# An antibody Fv against a DsrE/DsrF-like family protein

The surface covered by this antibody lay across helices, strands and loops of its target, a DsrE/DsrF-like family protein. It included a helix rich in aspartate, loops offering proline rings and free backbone groups, and an aromatic patch bordered by charged side chains.

Target sequence: MVLRNIVNLMHEMPDLFIELVVHGAGLSLAVATETTLKDEIADLQDKGVTIAVCQNTMQAQNLTASDLLPGMTMVRAGIAEIVRRQQEGFSYVKP

Starting Fv: VH: QVQLVQSGAEVKKPGASVKVSCKASGYTFLNSKINWVRQATGQGLEWMGWMRAYTGKTGYAQKFQGRVTMTRNTSISTAYMELSSLRSEDTAVYYCARINLGADPRLARGMDVWGQGTTVTVSS VL: QSVLTQPPSVSAAPGQKVTISCSGSSSDIGRRFVYWYQQLPGTAPKLLIYSSNYRASGIPDRFSGSKSGTSATLGITGLQTGDEADYYCGTFDPLDNARWVFGGGTKLTVL

Structure prediction before any mutation:
Amino acid sequence: MVLRNIVNLMHEMPDLFIELVVHGAGLSLAVATETTLKDEIADLQDKGVTIAVCQNTMQAQNLTASDLLPGMTMVRAGIAEIVRRQQEGFSYVKP
Amino acid sequence: QVQLVQSGAEVKKPGASVKVSCKASGYTFLNSKINWVRQATGQGLEWMGWMRAYTGKTGYAQKFQGRVTMTRNTSISTAYMELSSLRSEDTAVYYCARINLGADPRLARGMDVWGQGTTVTVSS
Amino acid sequence: QSVLTQPPSVSAAPGQKVTISCSGSSSDIGRRFVYWYQQLPGTAPKLLIYSSNYRASGIPDRFSGSKSGTSATLGITGLQTGDEADYYCGTFDPLDNARWVFGGGTKLTVL
Repeated sequence: MVLRNIVNLMHEMPDLFIELVVHGAGLSLAVATETTLKDEIADLQDKGVTIAVCQNTMQAQNLTASDLLPGMTMVRAGIAEIVRRQQEGFSYVKP
Repeated sequence: QVQLVQSGAEVKKPGASVKVSCKASGYTFLNSKINWVRQATGQGLEWMGWMRAYTGKTGYAQKFQGRVTMTRNTSISTAYMELSSLRSEDTAVYYCARINLGADPRLARGMDVWGQGTTVTVSS
Repeated sequence: QSVLTQPPSVSAAPGQKVTISCSGSSSDIGRRFVYWYQQLPGTAPKLLIYSSNYRASGIPDRFSGSKSGTSATLGITGLQTGDEADYYCGTFDPLDNARWVFGGGTKLTVL
């Protein structure tokens, strides 16, 4: 579903920077041993989507960068990243 | 220092295959896509395809579909490009170039580090 | 049809300004970020401009990129003899197998 929505977005609105922020309960999507979406995440990255992972959530779950799928961007707090990008002119879309 | 070091020059006959290596150092190889780009003498750059280091997934340019295979060995941080059924038109310098997938979205995913190039000469 | 057209050559004197165009279509440059690469004689290409108008790390301010409609432009001011090189534009298509397409290249001569 997430991949299809992003592909639809790219078709309708070209020339976008896209960042998928993973935080809270969603963190397991980025954890290599837990994720069921390894191929979908890789496909998003291959299409130029940045996957940002919340470090506060990682710390709360006693995880480090080595536990994640490769190619992740680390951000201290997921919600702060969302706010910061909106201040920079990004639009927020809840998937 | 981030670098890609390629294997040495090759001389091949038509109909043969060539396999070029590209060894990464100074960064986490699994965080990257490796692109292959070739350039015939006096000509422009021609994109051949990419290979994702982590998964081994590939995307080939249509012109090379069926003749090119891009692979890697993650234990030695090395990417490979093999081109089969060589013809004189395949004489070129072959480059590998990385895309770093962990970059900030605004930095985009340009090919920011290139190998030194591998000259492949196909002659009868 | 992903064909990016560049003039084959441009020239200008040291200290002057030059622009290099990259012409495409509404389906490529009109919808895609544009990248610029410099290839000095005998060397591998080097990324100059990414995402149409951002300079790569270590690239001086006298290099700039812009995009309008179906055309992109690389601008170089304060030309130096060391800028003599081939320059390539390129686009990345996330929806067509993450494919890259390069322009034919422009040879810059500094006279």

Every structure and effect on binding described here came from computation rather than experiment. Antibody residues carry HC (heavy chain) or LC (light chain) and are numbered sequentially along each chain, while residues without a prefix belong to the target. Each design was made from the best design so far and compared with it.

## Design 1

Binding was modelled for HC K33E, HC P105F, HC R106V and LC F92E together, and the result was a large loss relative to the starting Fv. The variant could not be placed reliably on the target. HC K33 had hydrogen-bonded to the D46 backbone and LC F92 had rested on K47, so the new glutamates may have been repelled by that acidic helix. HC P105 had fitted against E19, T50 and R85, and valine could not reproduce the salt bridge from HC R106 to E88.

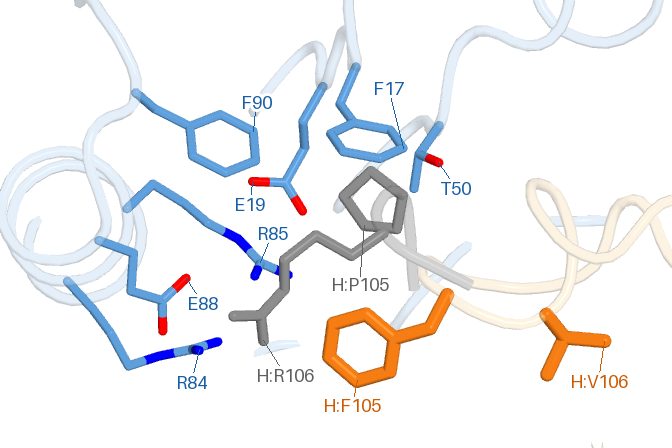
HC P105F and HC R106V laid onto the earlier pose near F17, E19, R85 and E88, with old side chains gray, new ones orange and target residues blue. In every panel, a dashed line is a polar contact in that particular model; a bond that most other predictions lack is treated as absent in the text.

## Design 2

For the HC G102T and HC G110A variant, predicted affinity improved. HC T102, in CDR-H3, kept the glycine's backbone hydrogen bond to T73 and added packing against G71 and M72. HC position 110 had no lasting target contact before or after. The extra packing may have helped, as may a stiffer loop with fewer glycines. Both replacements were carried forward.

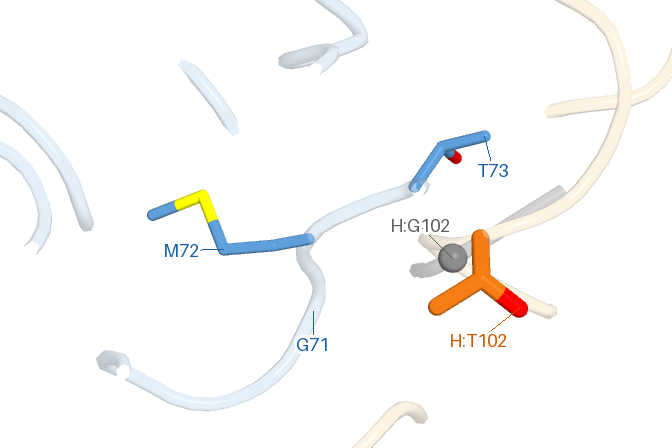
HC G102T beside G71, M72 and T73.

## Design 3

HC N31D and LC R31G, in the first CDR of each chain, had a roughly neutral influence on predicted binding. Aspartate, similar in shape to asparagine, preserved the packing and backbone hydrogen bond at G71. LC R31 had bonded to the backbones of H11 and D15 and leaned on P14, whereas glycine only grazed P14 and D15. That arginine seemed dispensable, unless the two changes offset each other. Neither was kept.

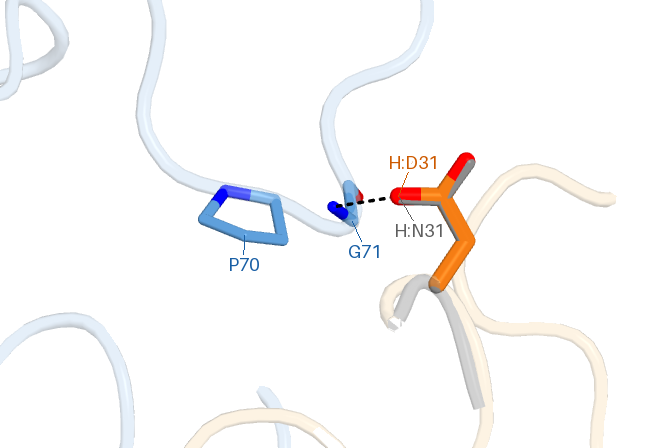
HC N31D next to P70 and G71.

## Design 4

HC N31Y, HC T55I, HC K57Y and LC G30Y were predicted to leave the antibody less able to bind. HC Y31 lay against P70 and G71 but lacked the asparagine's hydrogen bond. HC Y57 packed and hydrogen-bonded with D39 in place of the lysine's salt bridges to D43 and D46, plausibly a poor trade on an acidic helix. The other two positions remained marginal to the interface, and HC R106 lost its packing on F90.

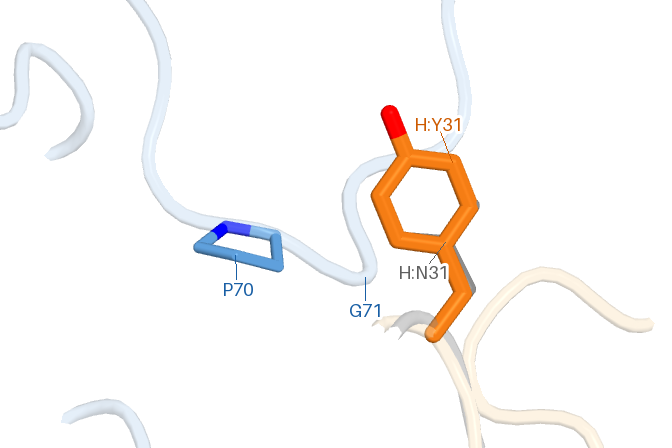
HC N31Y alongside P70 and G71.

## Design 5

Carrying HC R52N, LC R32L, LC S52N and LC L95D, the antibody was predicted to be a stronger binder than the best design so far. HC N52 gave up the arginine's contacts with A42 and Q45 and its salt bridge to D46, instead packing and hydrogen-bonding with D46. LC L32 exchanged a backbone hydrogen bond to D15 for packing on P14, a natural nonpolar partner for leucine. LC D95 let go of M10 but added a hydrogen bond to H11, and LC position 52 remained without a steady contact.

Elsewhere, HC R109 gained a hydrogen bond to the P14 backbone, LC P94 came to rest on P14, and LC K67 lost its salt bridge to D15. A closer fit around P14 may have outweighed the lost charge pairs, though no single replacement could be credited. All four were carried forward.

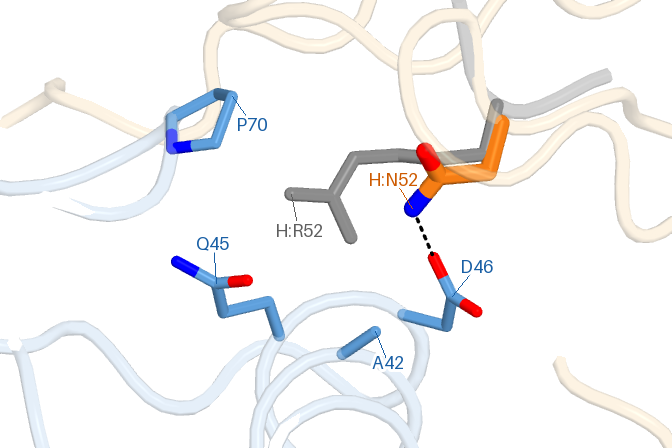
HC R52N with A42, Q45, D46 and P70.

## Design 6

Modelled binding for HC R106Y and HC R109H showed a large loss against the best design so far. HC Y106 still covered F17 and F90, but its link to E88 was now a hydrogen bond instead of a salt bridge. HC H109 stayed on G48 without the arginine's hydrogen bonds to the P14 and L16 backbones. Arginine's charge and reach therefore appeared to matter at one or both of these CDR-H3 positions.

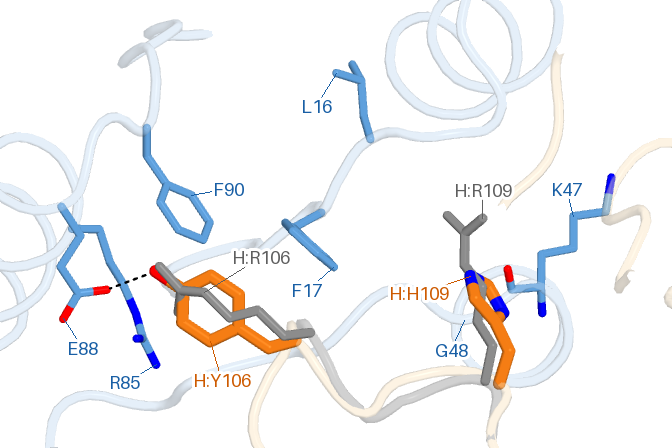
HC R106Y and HC R109H among L16, F17, G48, E88 and F90.

## Design 7

With HC A103Y and LC P94D, computed affinity declined sharply. No dependable model of the complex emerged. HC A103 had only brushed T50 and T73, while LC P94, in CDR-L3, had nestled among M10, P14 and K47. Aspartate may have suited that largely nonpolar packing poorly, or the bulky tyrosine may have disturbed CDR-H3.

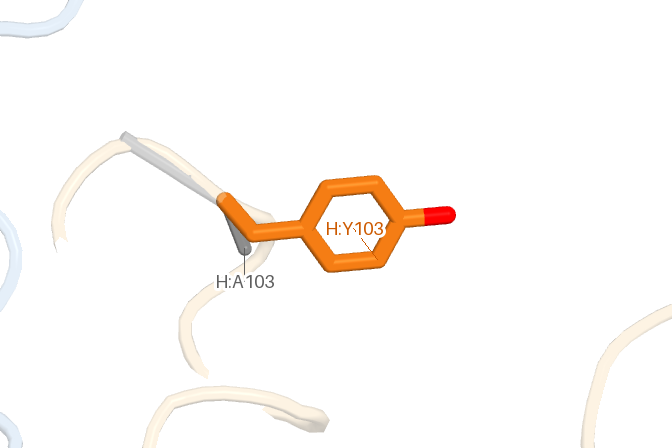
HC A103Y, with no target residue near enough to be drawn.

## Design 8

HC T55I, LC R31N, LC F33I and LC F92N strongly disfavored predicted binding. The bound arrangement was uncertain, leaving only the old contacts as a guide. LC F33 had spanned D15, L16 and F17, LC F92 had lain on K47, and LC R31 had touched P14, whereas HC T55 had scarcely reached A42. Removing both aromatic rings probably took away much of the light chain's packing surface.

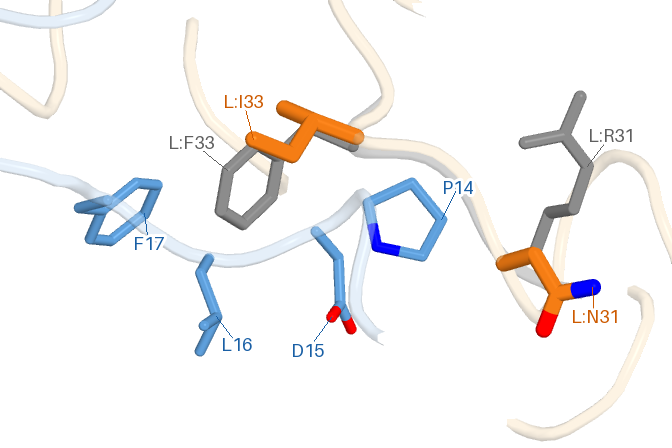
LC F33I and LC R31N by the target loop from P14 to F17.

## Design 9

HC N31D, HC N100D, HC A110G and LC L32R were expected to leave the antibody far less able to bind. Its position on the target could not be established. The last two replacements reversed earlier changes, restoring a flexible glycine and removing the leucine on P14. HC N31D had been tolerated in design 3, making it a less likely cause. HC N100 had made no steady target contact, so a charge there might have acted through the shape of CDR-H3.

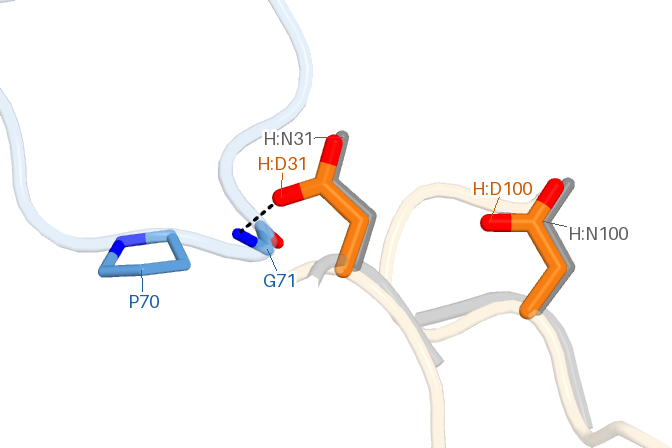
HC N31D and HC N100D, shown with P70 and G71.

## Design 10

Carrying HC T55I and LC F33Y, the antibody was modelled as a weaker binder than the best design so far. HC I55 now packed against K38 and A42, and LC Y33 kept the ring's contacts while adding a hydrogen bond to the D15 backbone. Meanwhile, HC R109 switched a hydrogen bond from the backbone of L16 to that of K47. That shift may have been costly, but the contacts did not clearly explain the loss.

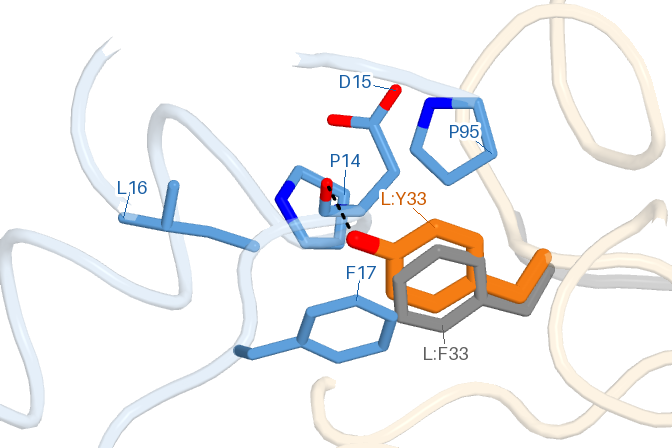
LC F33Y against P14, D15, L16 and F17.

## Design 11

When binding was computed for HC N31F, HC R106G, HC R109S and LC R31A, the result was a heavy loss. The model gave no trustworthy placement. Phenylalanine had no polar group to replace the hydrogen bond from HC N31 to G71, and alanine offered P14 little surface. Glycine and serine also lacked the length and charge with which the CDR-H3 arginines had reached E88 and the P14 and L16 backbones, an explanation consistent with design 6.

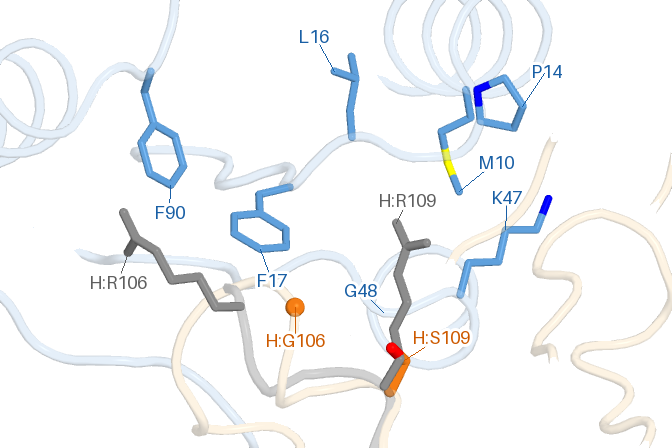
HC R109S and HC R106G near P14, L16, F17, G48 and F90.

## Design 12

For the HC A53P and LC D28N variant, predicted affinity rose. Neither position made a persistent target contact before or after, so direct contacts did not account for the gain. Proline might have steadied CDR-H2 between HC N52 and HC Y54, both of which touched the target, and asparagine removed a negative charge from CDR-L1. Both replacements were carried forward.

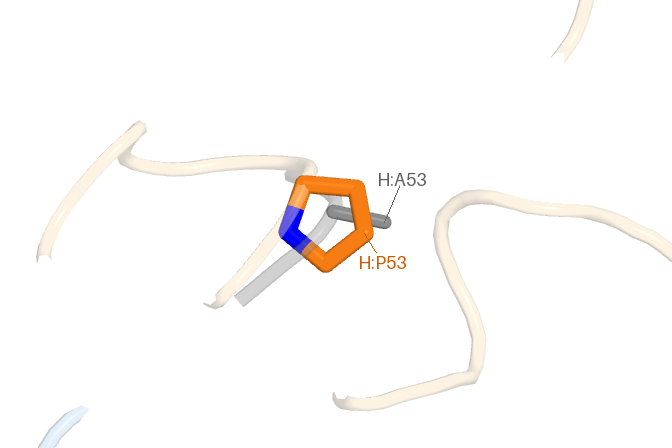
HC A53P, with no target residue within drawing distance.

## Design 13

HC L101I, LC F33M, LC F92I and LC P94S, all within the binding region, weighed heavily against predicted binding. The new contacts could not be read with confidence. HC L101 had fitted against Q45 and G71, and the three light-chain residues had together covered K47 and the loop from P14 to F17. Most of these replacements stayed hydrophobic, which hinted that shape mattered too, although losing the proline alone could have been responsible.

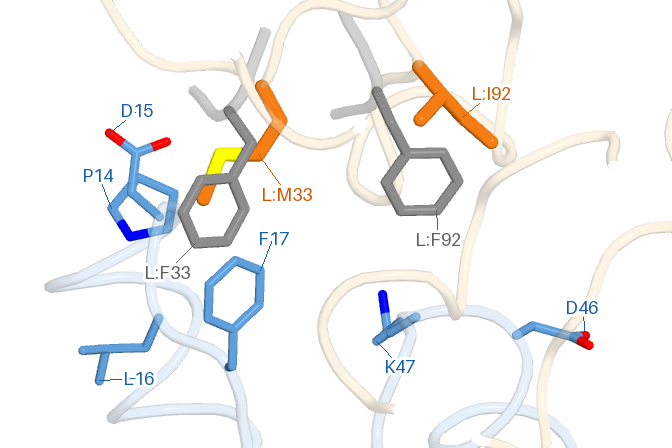
LC F33M and LC F92I with the P14 to F17 loop, D46 and K47.

## Design 14

HC K33Y, HC L101Q, LC F33Y and LC D95T were predicted to make the antibody much less able to bind. No convincing bound structure was obtained. The replacements removed the positive charge beside D46, put a polar amide where leucine had met Q45 and G71, and took away the aspartate that bonded to H11. Any of these could have contributed, as could LC F33Y, which had also accompanied the loss in design 10.

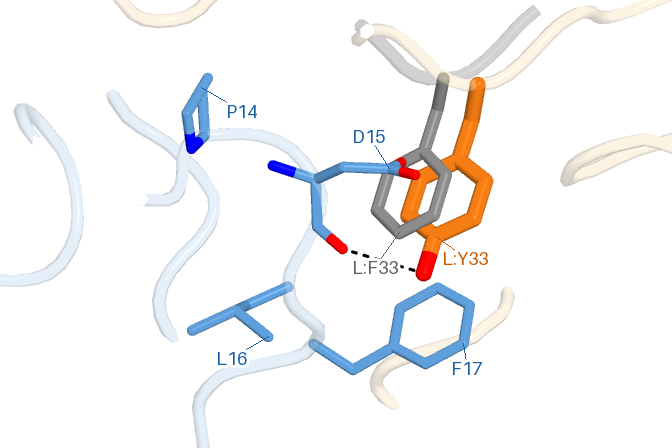
LC F33Y beside the target loop from P14 to F17.

## Design 15

With HC Y54V and LC P94Q, the antibody was computed to be a far weaker binder than the best design so far. HC Y54 had stretched across K38, L69 and P70, but valine reached only P70. LC Q94 actually gained contacts, including hydrogen bonds to the M10 and P14 backbones and to K47. These apparently failed to compensate for losing the broad tyrosine ring, the proline's rigidity, or both.

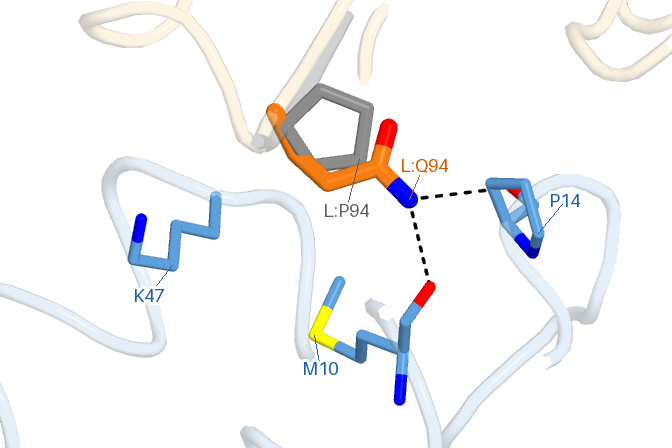
LC P94Q among M10, P14 and K47.

## Design 16

Binding was evaluated for HC P105L, HC R109K, LC L32M and LC P94V, and the prediction was a large loss. How this variant would sit on the target remained unclear. HC P105 had been seated against E19, T50, R85 and F90, and both light-chain residues had pressed on P14. Replacing two prolines may have loosened both CDR3 loops. Lysine kept the charge of HC R109 but lacked its branched head, which suits bridging backbone carbonyls.

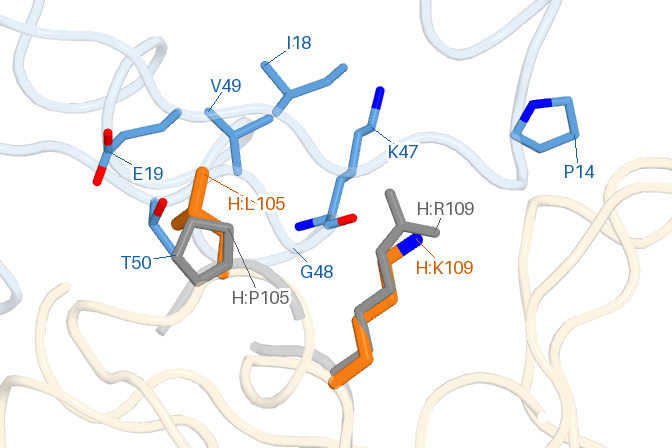
HC P105L and HC R109K laid onto the earlier pose near P14, E19, G48 and T50.

## Design 17

For HC T102L with LC P94Y, modelled affinity fell steeply. HC L102 packed against G71 and M72 but lost the backbone hydrogen bond to T73 that both glycine and threonine had made. LC Y94 retained K47 but left P14, and neighboring LC D95 no longer packed on H11. The larger side chains may have pushed their loops out of register with the target.

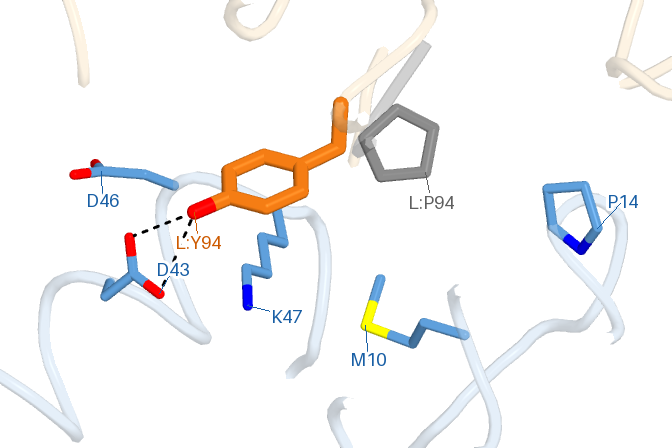
LC P94Y with M10, P14, D46 and K47.

## Design 18

HC T102G, HC R106L, HC A108S and LC R31S markedly disfavored binding in the prediction. The complex was too uncertain to show new contacts. Glycine removed the threonine side chain beside G71, and leucine could not pair with E88 as HC R106 had. The serines placed small polar groups where HC A108 had met G48 and LC R31 had met P14. A weakened CDR-H3 grip was a plausible cause.

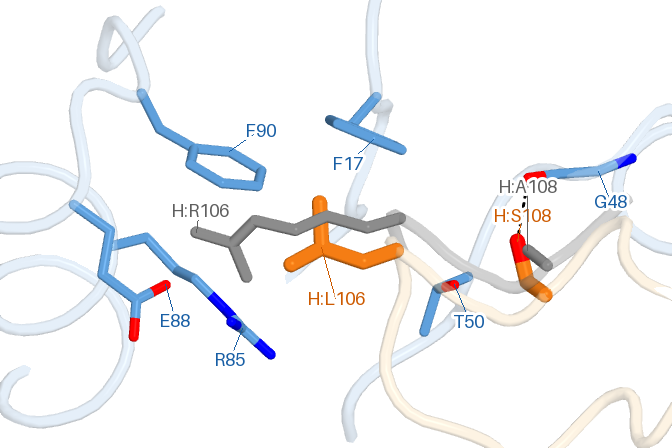
HC R106L and HC A108S near F17, G48, E88 and F90.

## The resulting antibody

Design 12 was the best overall, with predicted binding far better than that of the starting Fv and an interface modelled with moderate confidence. It carried HC R52N, HC A53P, HC G102T and HC G110A, together with LC D28N, LC R32L, LC S52N and LC L95D.

Final Fv: VH: QVQLVQSGAEVKKPGASVKVSCKASGYTFLNSKINWVRQATGQGLEWMGWMNPYTGKTGYAQKFQGRVTMTRNTSISTAYMELSSLRSEDTAVYYCARINLTADPRLARAMDVWGQGTTVTVSS VL: QSVLTQPPSVSAAPGQKVTISCSGSSSNIGRLFVYWYQQLPGTAPKLLIYSNNYRASGIPDRFSGSKSGTSATLGITGLQTGDEADYYCGTFDPDDNARWVFGGGTKLTVL

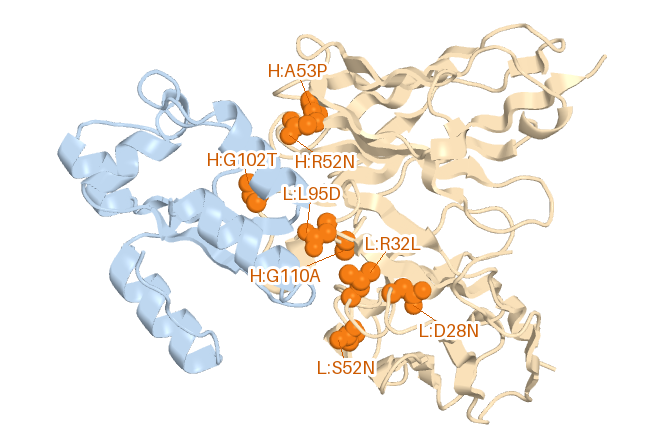
The whole final complex, with the target pale blue, the antibody pale orange and side chains that differ from the start as orange spheres.

## What this target wants from a binder

Because replacements always came in groups, preferences at single positions remained inferences. In CDR-H3, the predictions favored HC L101 against Q45 and G71, a compact HC T102 with its backbone bonded to T73, and HC P105 against E19, T50, R85 and F90. They also favored long, positive arginines, with HC R106 covering F17 and F90 while pairing with E88, and HC R109 reaching the P14 and L16 backbones. HC D104 paired with R85 but was never varied.

Along the acidic helix, the favored designs kept HC K33 and HC K57 as lysines near D46 and D43, with HC W50 and a small polar HC N52 on D46. The broad ring of HC Y54 covered K38, L69 and P70, and HC position 31 accepted asparagine or aspartate against G71. In the light chain, the predictions favored nonpolar packing from LC L32 on P14, LC F33 on D15 to F17, LC F92 on K47 and LC P94 between P14 and K47, with LC D95 as a polar partner for H11.

The predictions argued against replacing the two contacting CDR-H3 arginines, the interface prolines or the light-chain phenylalanines at the interface, since every design that did so fared worse. Added hydrogen bonds did not guarantee a gain. The favored designs left those anchors intact and adjusted the residues around them.